Substitutions in a nanobody against a stress-response A/B barrel protein

The target was a stress-response A/B barrel domain-containing protein from Burkholderiales.

Target sequence: MTIRHVVLWRLHQPTEAERFAQELRSCAGIVPGMLGFEVAARSAHIDGSADVCLIASFADEAALRAYEQHPLHRRVSAALAPVRRERHAMDFEVPA

Starting nanobody, numbered sequentially: EVQLVESGGGLVQAGGSLRLSCVASGIDISTSPMAWYRQPPGNERDWVATIGRLSTYYADSVKGRFTVSRDNAKNTLYLQMNSLEPEDTATYYCWDVKNKIWGQGTLVTVSS

Predicted starting complex, target first:
């Protein structure tokens, strides 16, 4: 069973969404078990309540935890903390 | 073919400096976050530094001593390593984050 990791952010300044997304992209591929990593800023012409979305896939729960504990992930998260207003996340199993 | 080729490794005395290069072919590194990793003898590959589109990040063990940079005209990533210590001994690899490509590595040995 793979793990899907979905995060939605609302930002203090929605105009920072593309900058926020570009910083997140630095974390792609940082652990061996990351099978997918997609980041998008909300498309301006499509209404929505969130500003940035991350969808990542992991081979197992251990790979997800390694990603969350990775030093680069911690530094990127710290750099983005003042920019984010809300963060909502869901991790769930999917068939391999 | 897409390749990353590291060079500039060698033997250096503690306190010395080296500059590593990573030349990319078949891809354009200007659009990708790029990273340096290192693998000490008998150990796992450790993250060293990442140069993103907007920001640059360093591992605590190298901050203030190492500087990552890139020259987009030469499609080349650099790692300037100063104040080298024996614990910096490792094979150094460049990593293209967007394209998921490793280089072949260049060995750095720091003697006391």
């Amino acid at each position: 069973m793979t793990i899907r990791h979905v995060v939605l952010w609302r930002l203090h300044q929605p105009t920072e969404a593309e900058r926020f997304a570009q910083e997140l992209r630095s974390c792609a591929g940082i652990v061996p078990g990351m099978l997918g990593f997609e980041v998008a800023a909300r498309s301006a012409h499509i209404d929505g309540s969130a500003d940035v979305c991350l969808i990542a896939s992991f081979a197992d729960e251990a790979a997800l935890r390694a990603y969350e504990q990775h030093p680069l992930h911690r530094r990127v998260s710290a750099a983005l903390a003042p920019v984010r207003r809300e963060r909502h996340a869901m991790d769930f199993e999917v068939p391999a | 073919e897409v390749q990353l080729v590291e060079s500039g490794g060698g033997l250096v005395q503690a306190g010395g400096s080296l500059r590593l290069s990573c030349v990319a072919s078949g891809i354009d590194i200007s659009t990708s976050p790029m990273a340096w990793y290192r693998q000490p003898p008998g150990n796992e590959r450790d993250w060293v530094a990442t140069i993103g589109r907007l920001s640059t990040y360093y591992a605590d063990s190298v901050k203030g001593r190492f500087t990552v940079s890139r020259d987009n005209a030469k499609n080349t990533l650099y790692l300037q390593m100063n104040s080298l210590e024996p614990e910096d001994t490792a094979t150094y690899y460049c990593w293209d984050v967007k394209n998921k490509i490793w280089g072949q590595g260049t060995l750095v040995t720091v003697s006391s």

All structures and binding outcomes described here were computed rather than measured.

The first mutant carried R53->N in CDR2, where the arginine only grazed target Q22. It was predicted to bind more tightly and became the parent. N53 packed against Q22 and made a backbone hydrogen bond to target E23, while binder S55 gained a similar bond and binder Y57 settled against the same glutamate. A shorter, uncharged side chain probably let the loop sit closer to this target helix.

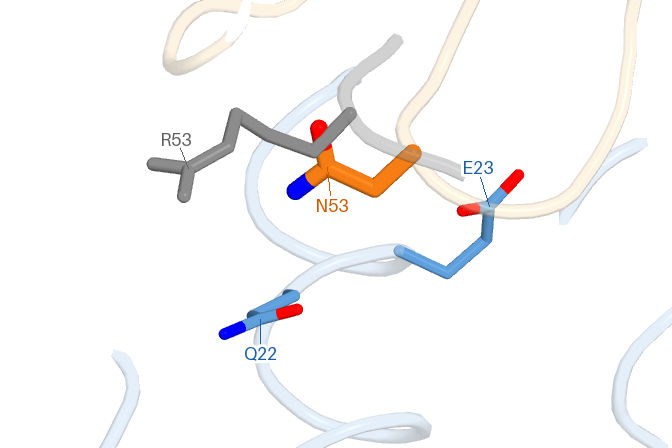
R53->N beside target Q22 and E23, with the old side chain in gray, the new one in orange and target residues in blue. Dashes in these pictures mark polar contacts in a single prediction; the text goes by what most predictions agree on, which may be fewer bonds.

Y58->H changed a CDR2 residue that hydrogen-bonded to target R75 through its backbone. The substitution was predicted to be neutral, and the parent was kept. Histidine made the same bond, as one would expect of a contact that does not use the side chain.

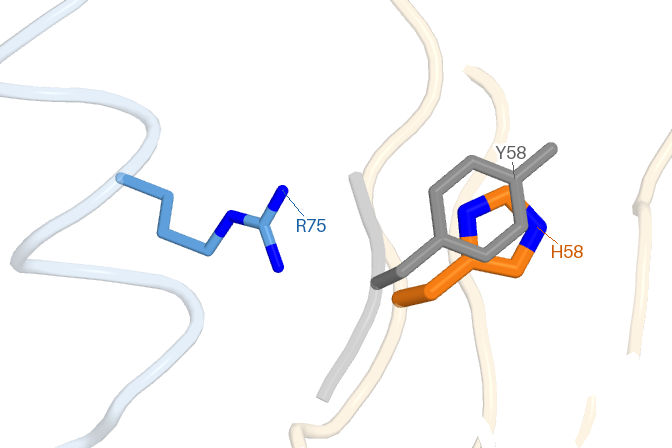
Y58->H near target R75.

In CDR1, P33->T replaced a proline that rested on target S26. Predicted affinity was much lower, and no reliable binding arrangement emerged. The proline ring may have held the loop in a useful shape, although there was no trustworthy complex in which to check this.

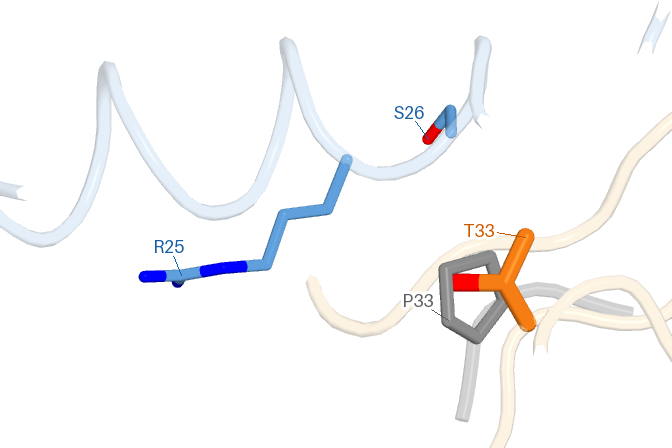
P33->T with target R25 and S26.

Y57->Q altered a CDR2 tyrosine that hydrogen-bonded to target E23 and lay against E23, L72, R75 and V76. This was predicted to be strongly deleterious, and the nanobody could not be placed with confidence. Glutamine can form hydrogen bonds, but presumably could not replace a broad ring spanning two target helices.

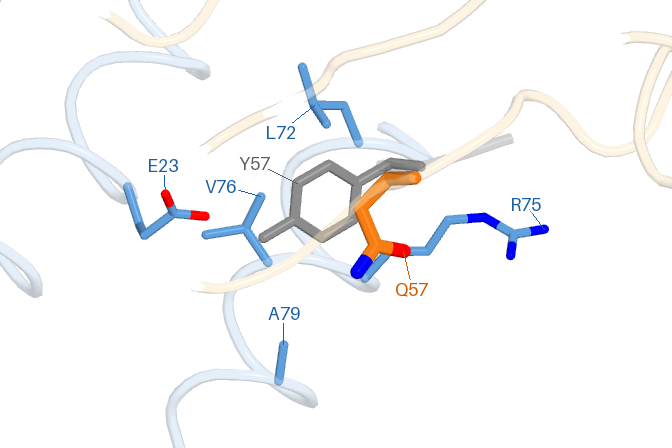
Y57->Q among target E23, L72, R75, V76 and A79.

The next mutant combined L54->R and S55->V in CDR2. The leucine had packed on target R19 and E23, and both residues made backbone hydrogen bonds to E23. The pair was predicted to impair binding severely, leaving the position of the nanobody uncertain. Arginine may have been repelled by R19, or the branched valine may have strained the turn, but the two effects could not be separated.

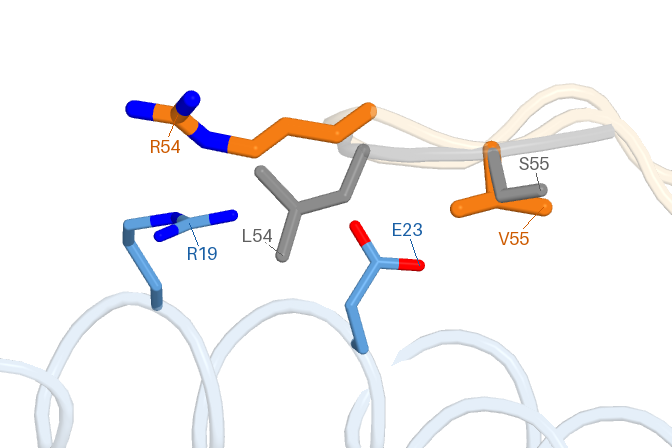
L54->R and S55->V beside target R19 and E23.

L54->E put an acid in place of that same leucine, next to target R19 and E23. It was expected to hurt badly and gave no dependable model of the complex. Any attraction to R19 may have been outweighed by repulsion from E23 and the cost of burying a charge.

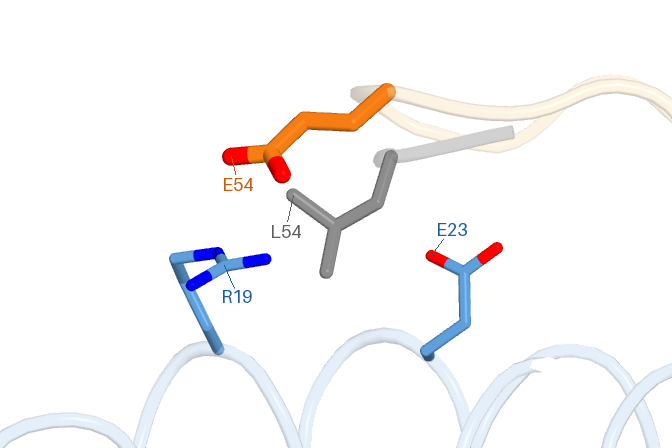
L54->E with target R19 and E23.

L54->F exchanged the leucine lying on target R19 and E23 for an aromatic residue. This mutant was predicted to bind far more tightly and became the parent. F54 kept the leucine's contacts and reached target F20, L80 and V83, suggesting that the ring filled a hydrophobic pocket between the helices that leucine had left empty. The nanobody also shifted a little. Its N53 gained hydrogen bonds to target R19, its P33 moved from target S26 to Q22, and its W47 and T50 lost contact with target R75 and L72, respectively.

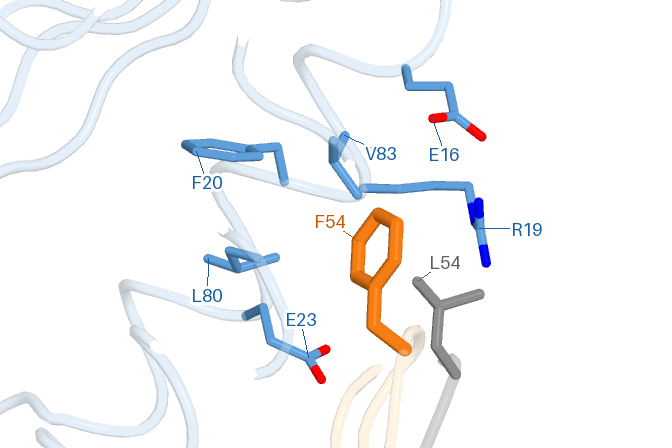
L54->F among target E16, R19, F20, E23, L80 and V83.

N53->G removed a side chain that packed on target R19 and hydrogen-bonded to its backbone, while the main chain of N53 bonded to both R19 and E23. Predicted affinity fell sharply. G53 kept only the bond to E23, and binder F54 lost touch with target F20 and L80. Residue 53 therefore seemed to brace the loop so that its neighbor could reach into the pocket, a job for which glycine was probably too small and flexible.

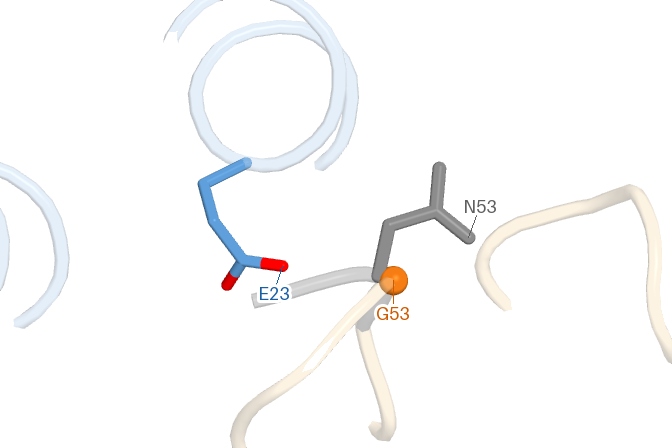
N53->G near target E23.

F54->W enlarged the ring that sat among target R19, F20, E23, L80 and V83. The mutant was predicted to bind more weakly. Tryptophan retained all those contacts and added target E16, but binder S55 lost its backbone hydrogen bond to E23. The bigger ring may have fitted only by nudging the turn out of place.

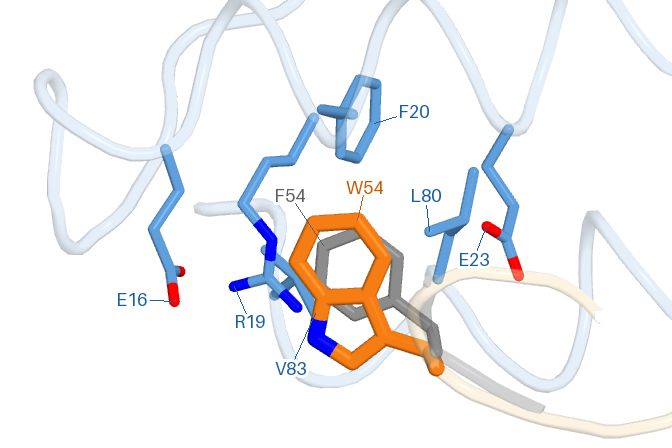
F54->W with target E16, R19, F20, E23, L80 and V83.

Y57->V and Y58->E were made together. In this parent, Y57 hydrogen-bonded to target E23 and packed on E23, L72, R75, V76 and A79, and Y58 had its backbone bond to R75. The combination was predicted to be highly deleterious. V57 reached only R75, and E58 made no lasting contact with the target. Losing the ring at 57 was a plausible cause, though the glutamate could have contributed.

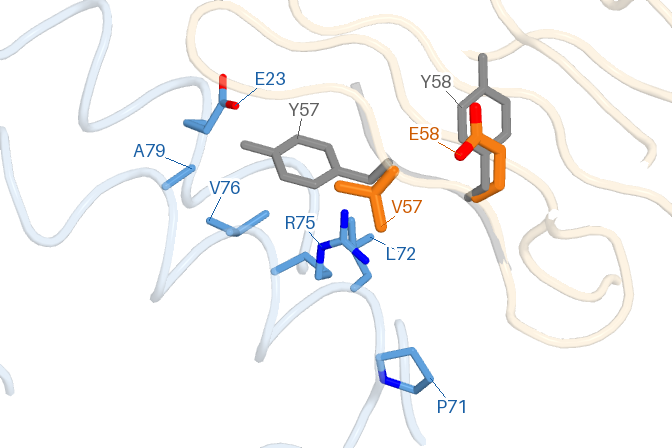
Y57->V and Y58->E facing target E23, P71, L72, R75, V76 and A79.

Another double mutant paired N53->F with S55->G. The asparagine had packed on target R19 and hydrogen-bonded to R19 and E23, while the serine bonded to E23 through its backbone. The pair was predicted to improve binding, and both substitutions were carried forward. F53 lay against target R19 and Q22, positions 53 and 55 both kept their backbone bonds to E23, and binder F54 now also touched target E16. Packing along the R19 and Q22 side chains may have made up for the lost bonds to R19, and glycine may have eased the turn, but neither substitution was tested alone.

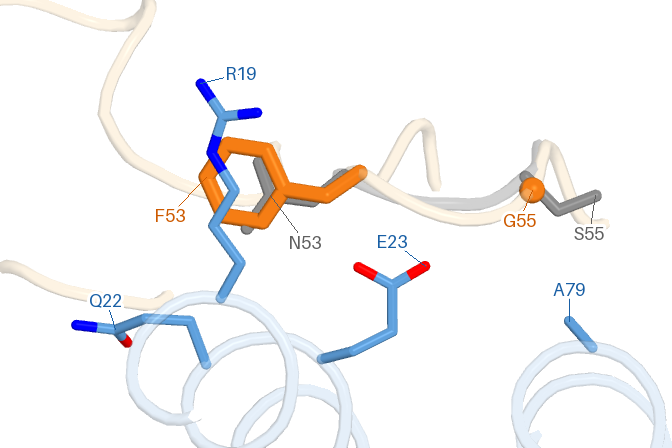
N53->F and S55->G with target R19, Q22, E23 and A79.

P33->D introduced a charge at the CDR1 proline, which now rested on target Q22. Predicted affinity was lower. The aspartate packed on Q22 and E23 and hydrogen-bonded to target S26, but this brought its negative charge close to that of E23, and binder K98 lost its contact with Q22. Repulsion, perhaps along with a looser loop, seemed to outweigh the new bond.

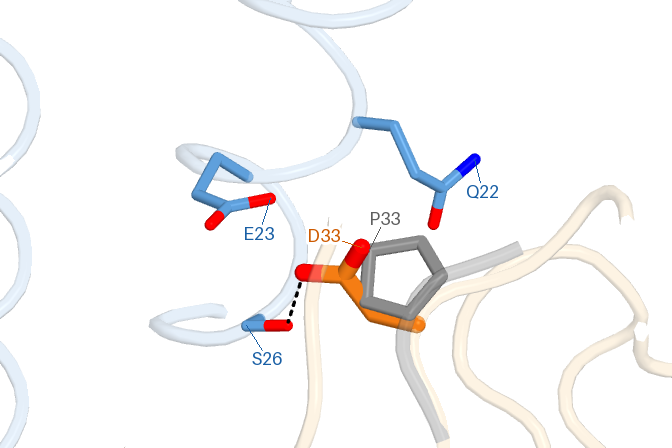
P33->D beside target Q22, E23 and S26.

F53->L replaced the ring lying on target R19 and Q22 with an aliphatic side chain. Predicted binding was essentially unchanged, so the parent stayed. Leucine packed on the same residues, kept the backbone bond to target E23 and added one to R19, while binder F54 lost contact with target E16. This position apparently benefited from a side chain to pack with, but did not need an aromatic one.

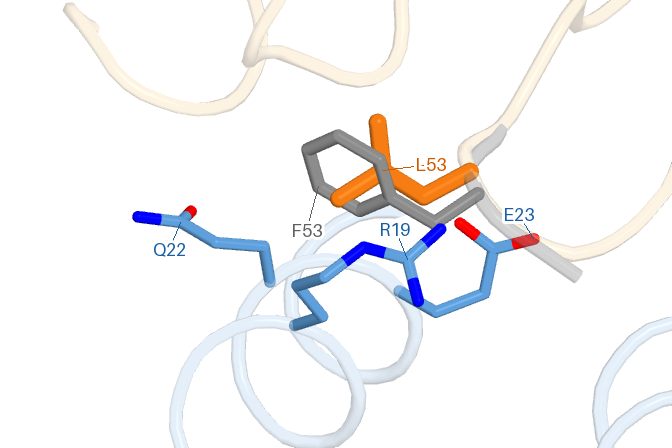
F53->L with target R19, Q22 and E23.

F54->I changed the residue contacting target E16, R19, F20, E23, L80 and V83. It was predicted to impair binding. Isoleucine kept the backbone bond to E23 but packed only on E23 and target A79. As with the original leucine, hydrophobicity alone seemed insufficient without the reach to meet F20, L80 and V83.

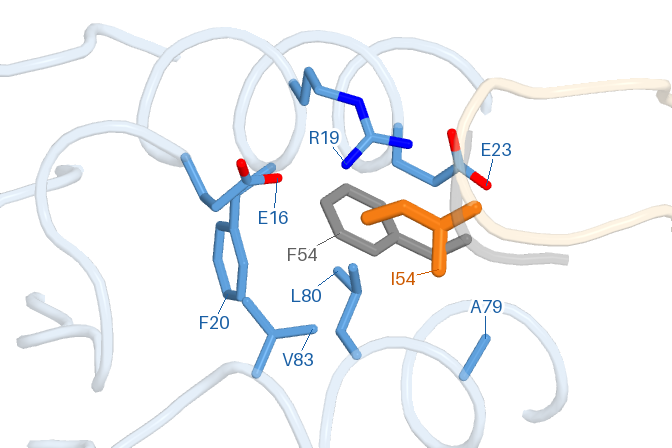
F54->I among target E16, R19, F20, E23, A79, L80 and V83.

P33->L put a larger nonpolar residue in place of the proline on target Q22. This mutant was predicted to bind more weakly. Leucine touched target E23 and S26 as well as Q22, so the contacts did not explain the decline. Taken with threonine and aspartate, it suggested that proline mattered for the shape it gave CDR1.

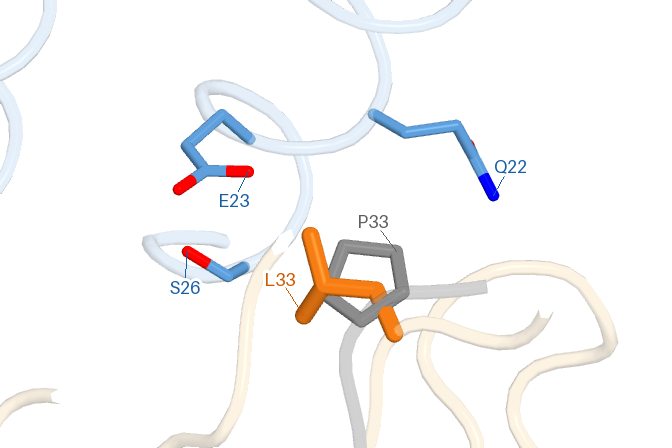
P33->L near target Q22, E23 and S26.

Y57->G stripped away the side chain that hydrogen-bonded to target E23 and covered L72, R75, V76 and A79. The substitution was predicted to be very deleterious. Glycine scarcely reached R75, binder F54 and G55 both lost their backbone bonds to E23, and F54 slipped away from target F20 toward A79. The tyrosine thus appeared to steady the neighboring turn as well as supplying contacts of its own.

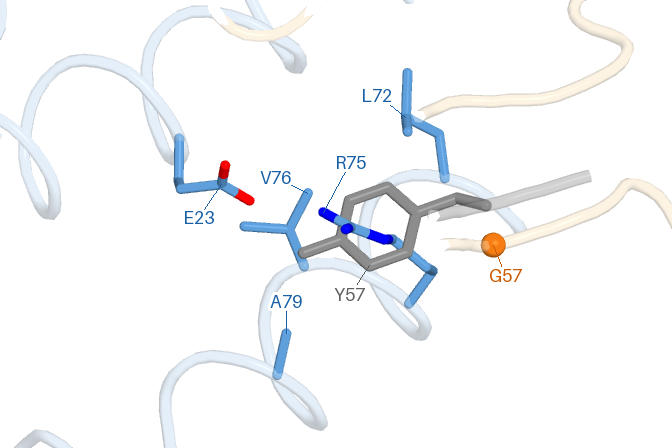
Y57->G with target E23, L72, R75, V76 and A79.

Y57->S offered a small hydroxyl-bearing residue in place of the same tyrosine, with its bond to target E23 and its packing on the opposite helix. Predicted affinity was far lower. Serine touched only target R75, and the backbone bonds from binder F54 and G55 to E23 were again lost. A hydroxyl was evidently of little use without the ring to carry it to E23 and cover the surface in between.

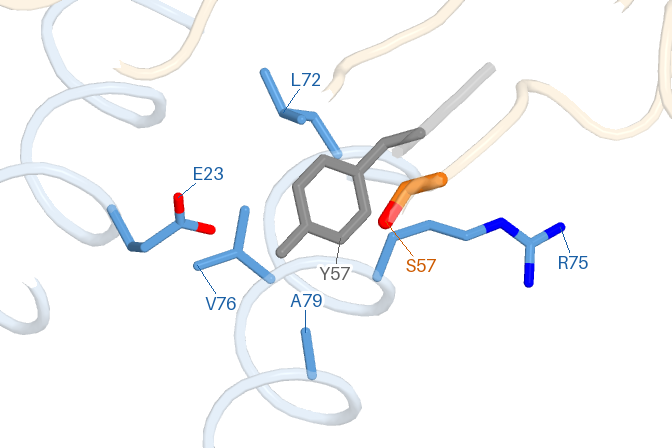
Y57->S facing target E23, L72, R75, V76 and A79.

G52->F added bulk at a CDR2 glycine that made only marginal contact with target E23. It was expected to hurt greatly, and no convincing complex was obtained. There was probably no room for a ring so close to the bonds around E23, or the loop needed a conformation that glycine adopts more easily.

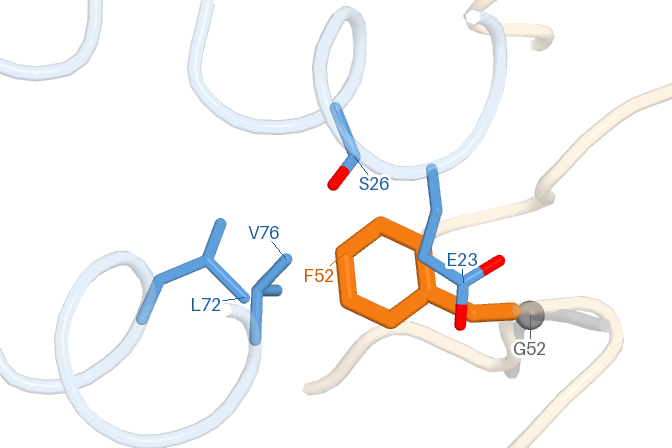
G52->F with target E23, S26, L72 and V76.

F53->P in CDR2 was combined with K98->L in CDR3. The phenylalanine had packed on target R19 and Q22 and made a backbone bond to E23, and the lysine had touched Q22. This mutant was predicted to bind much more weakly. P53 packed on Q22 and E23 but lost the hydrogen bond, L98 lay against target R25, and binder F54 lost contact with target E16, F20 and V83. Proline has no backbone NH to donate and may have distorted the turn, although a contribution from K98->L could not be excluded.

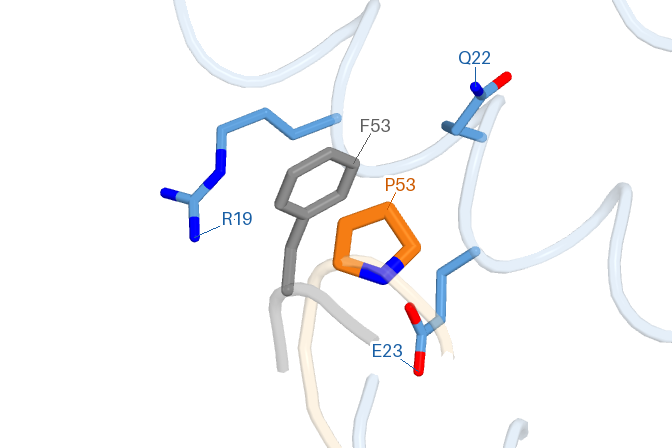
F53->P beside target R19, Q22 and E23.

The best design overall differed from the start by R53->F, L54->F and S55->G. It was predicted to bind far more tightly than the starting nanobody, with a confidently modelled interface.

Final sequence: EVQLVESGGGLVQAGGSLRLSCVASGIDISTSPMAWYRQPPGNERDWVATIGFFGTYYADSVKGRFTVSRDNAKNTLYLQMNSLEPEDTATYYCWDVKNKIWGQGTLVTVSS

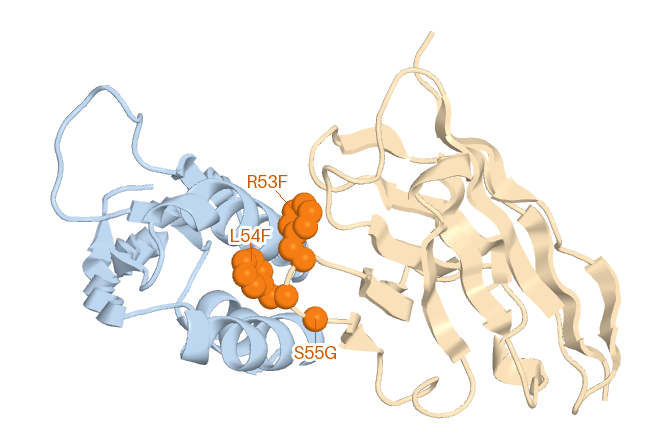
The final complex, with the target in pale blue, the nanobody in pale orange and the side chains that differ from the start as orange spheres.

Taken together, the predictions favored a binder that wrapped CDR2 around target E23 and filled the space between the two helices with aromatic rings. Phenylalanine suited binder position 54, where it reached target F20, L80 and V83; leucine and isoleucine fell short, and tryptophan seemed too large. Tyrosine at 57 bonded to E23 while covering target L72, R75, V76 and A79, and every mutant lacking it fared much worse. Position 53 did best with an uncharged side chain able to lie along target R19 and Q22, phenylalanine and leucine serving about equally. The favored design also had glycine at 52 and 55, proline at 33, and backbone bonds from 53 through 55 to E23. Position 58 bonded to R75 through its backbone and tolerated histidine. Framework W47 on target P71 and L72, and the salt bridge from framework D60 to R75, were present but never varied.

The predictions argued against acids near target E23 at binder positions 33 and 54, bulk at 52, glycine and probably proline at 53, and small or flexible replacements for Y57. Extra contacts did not raise predicted affinity when they came at the cost of the proline in CDR1 or the backbone bonds to E23.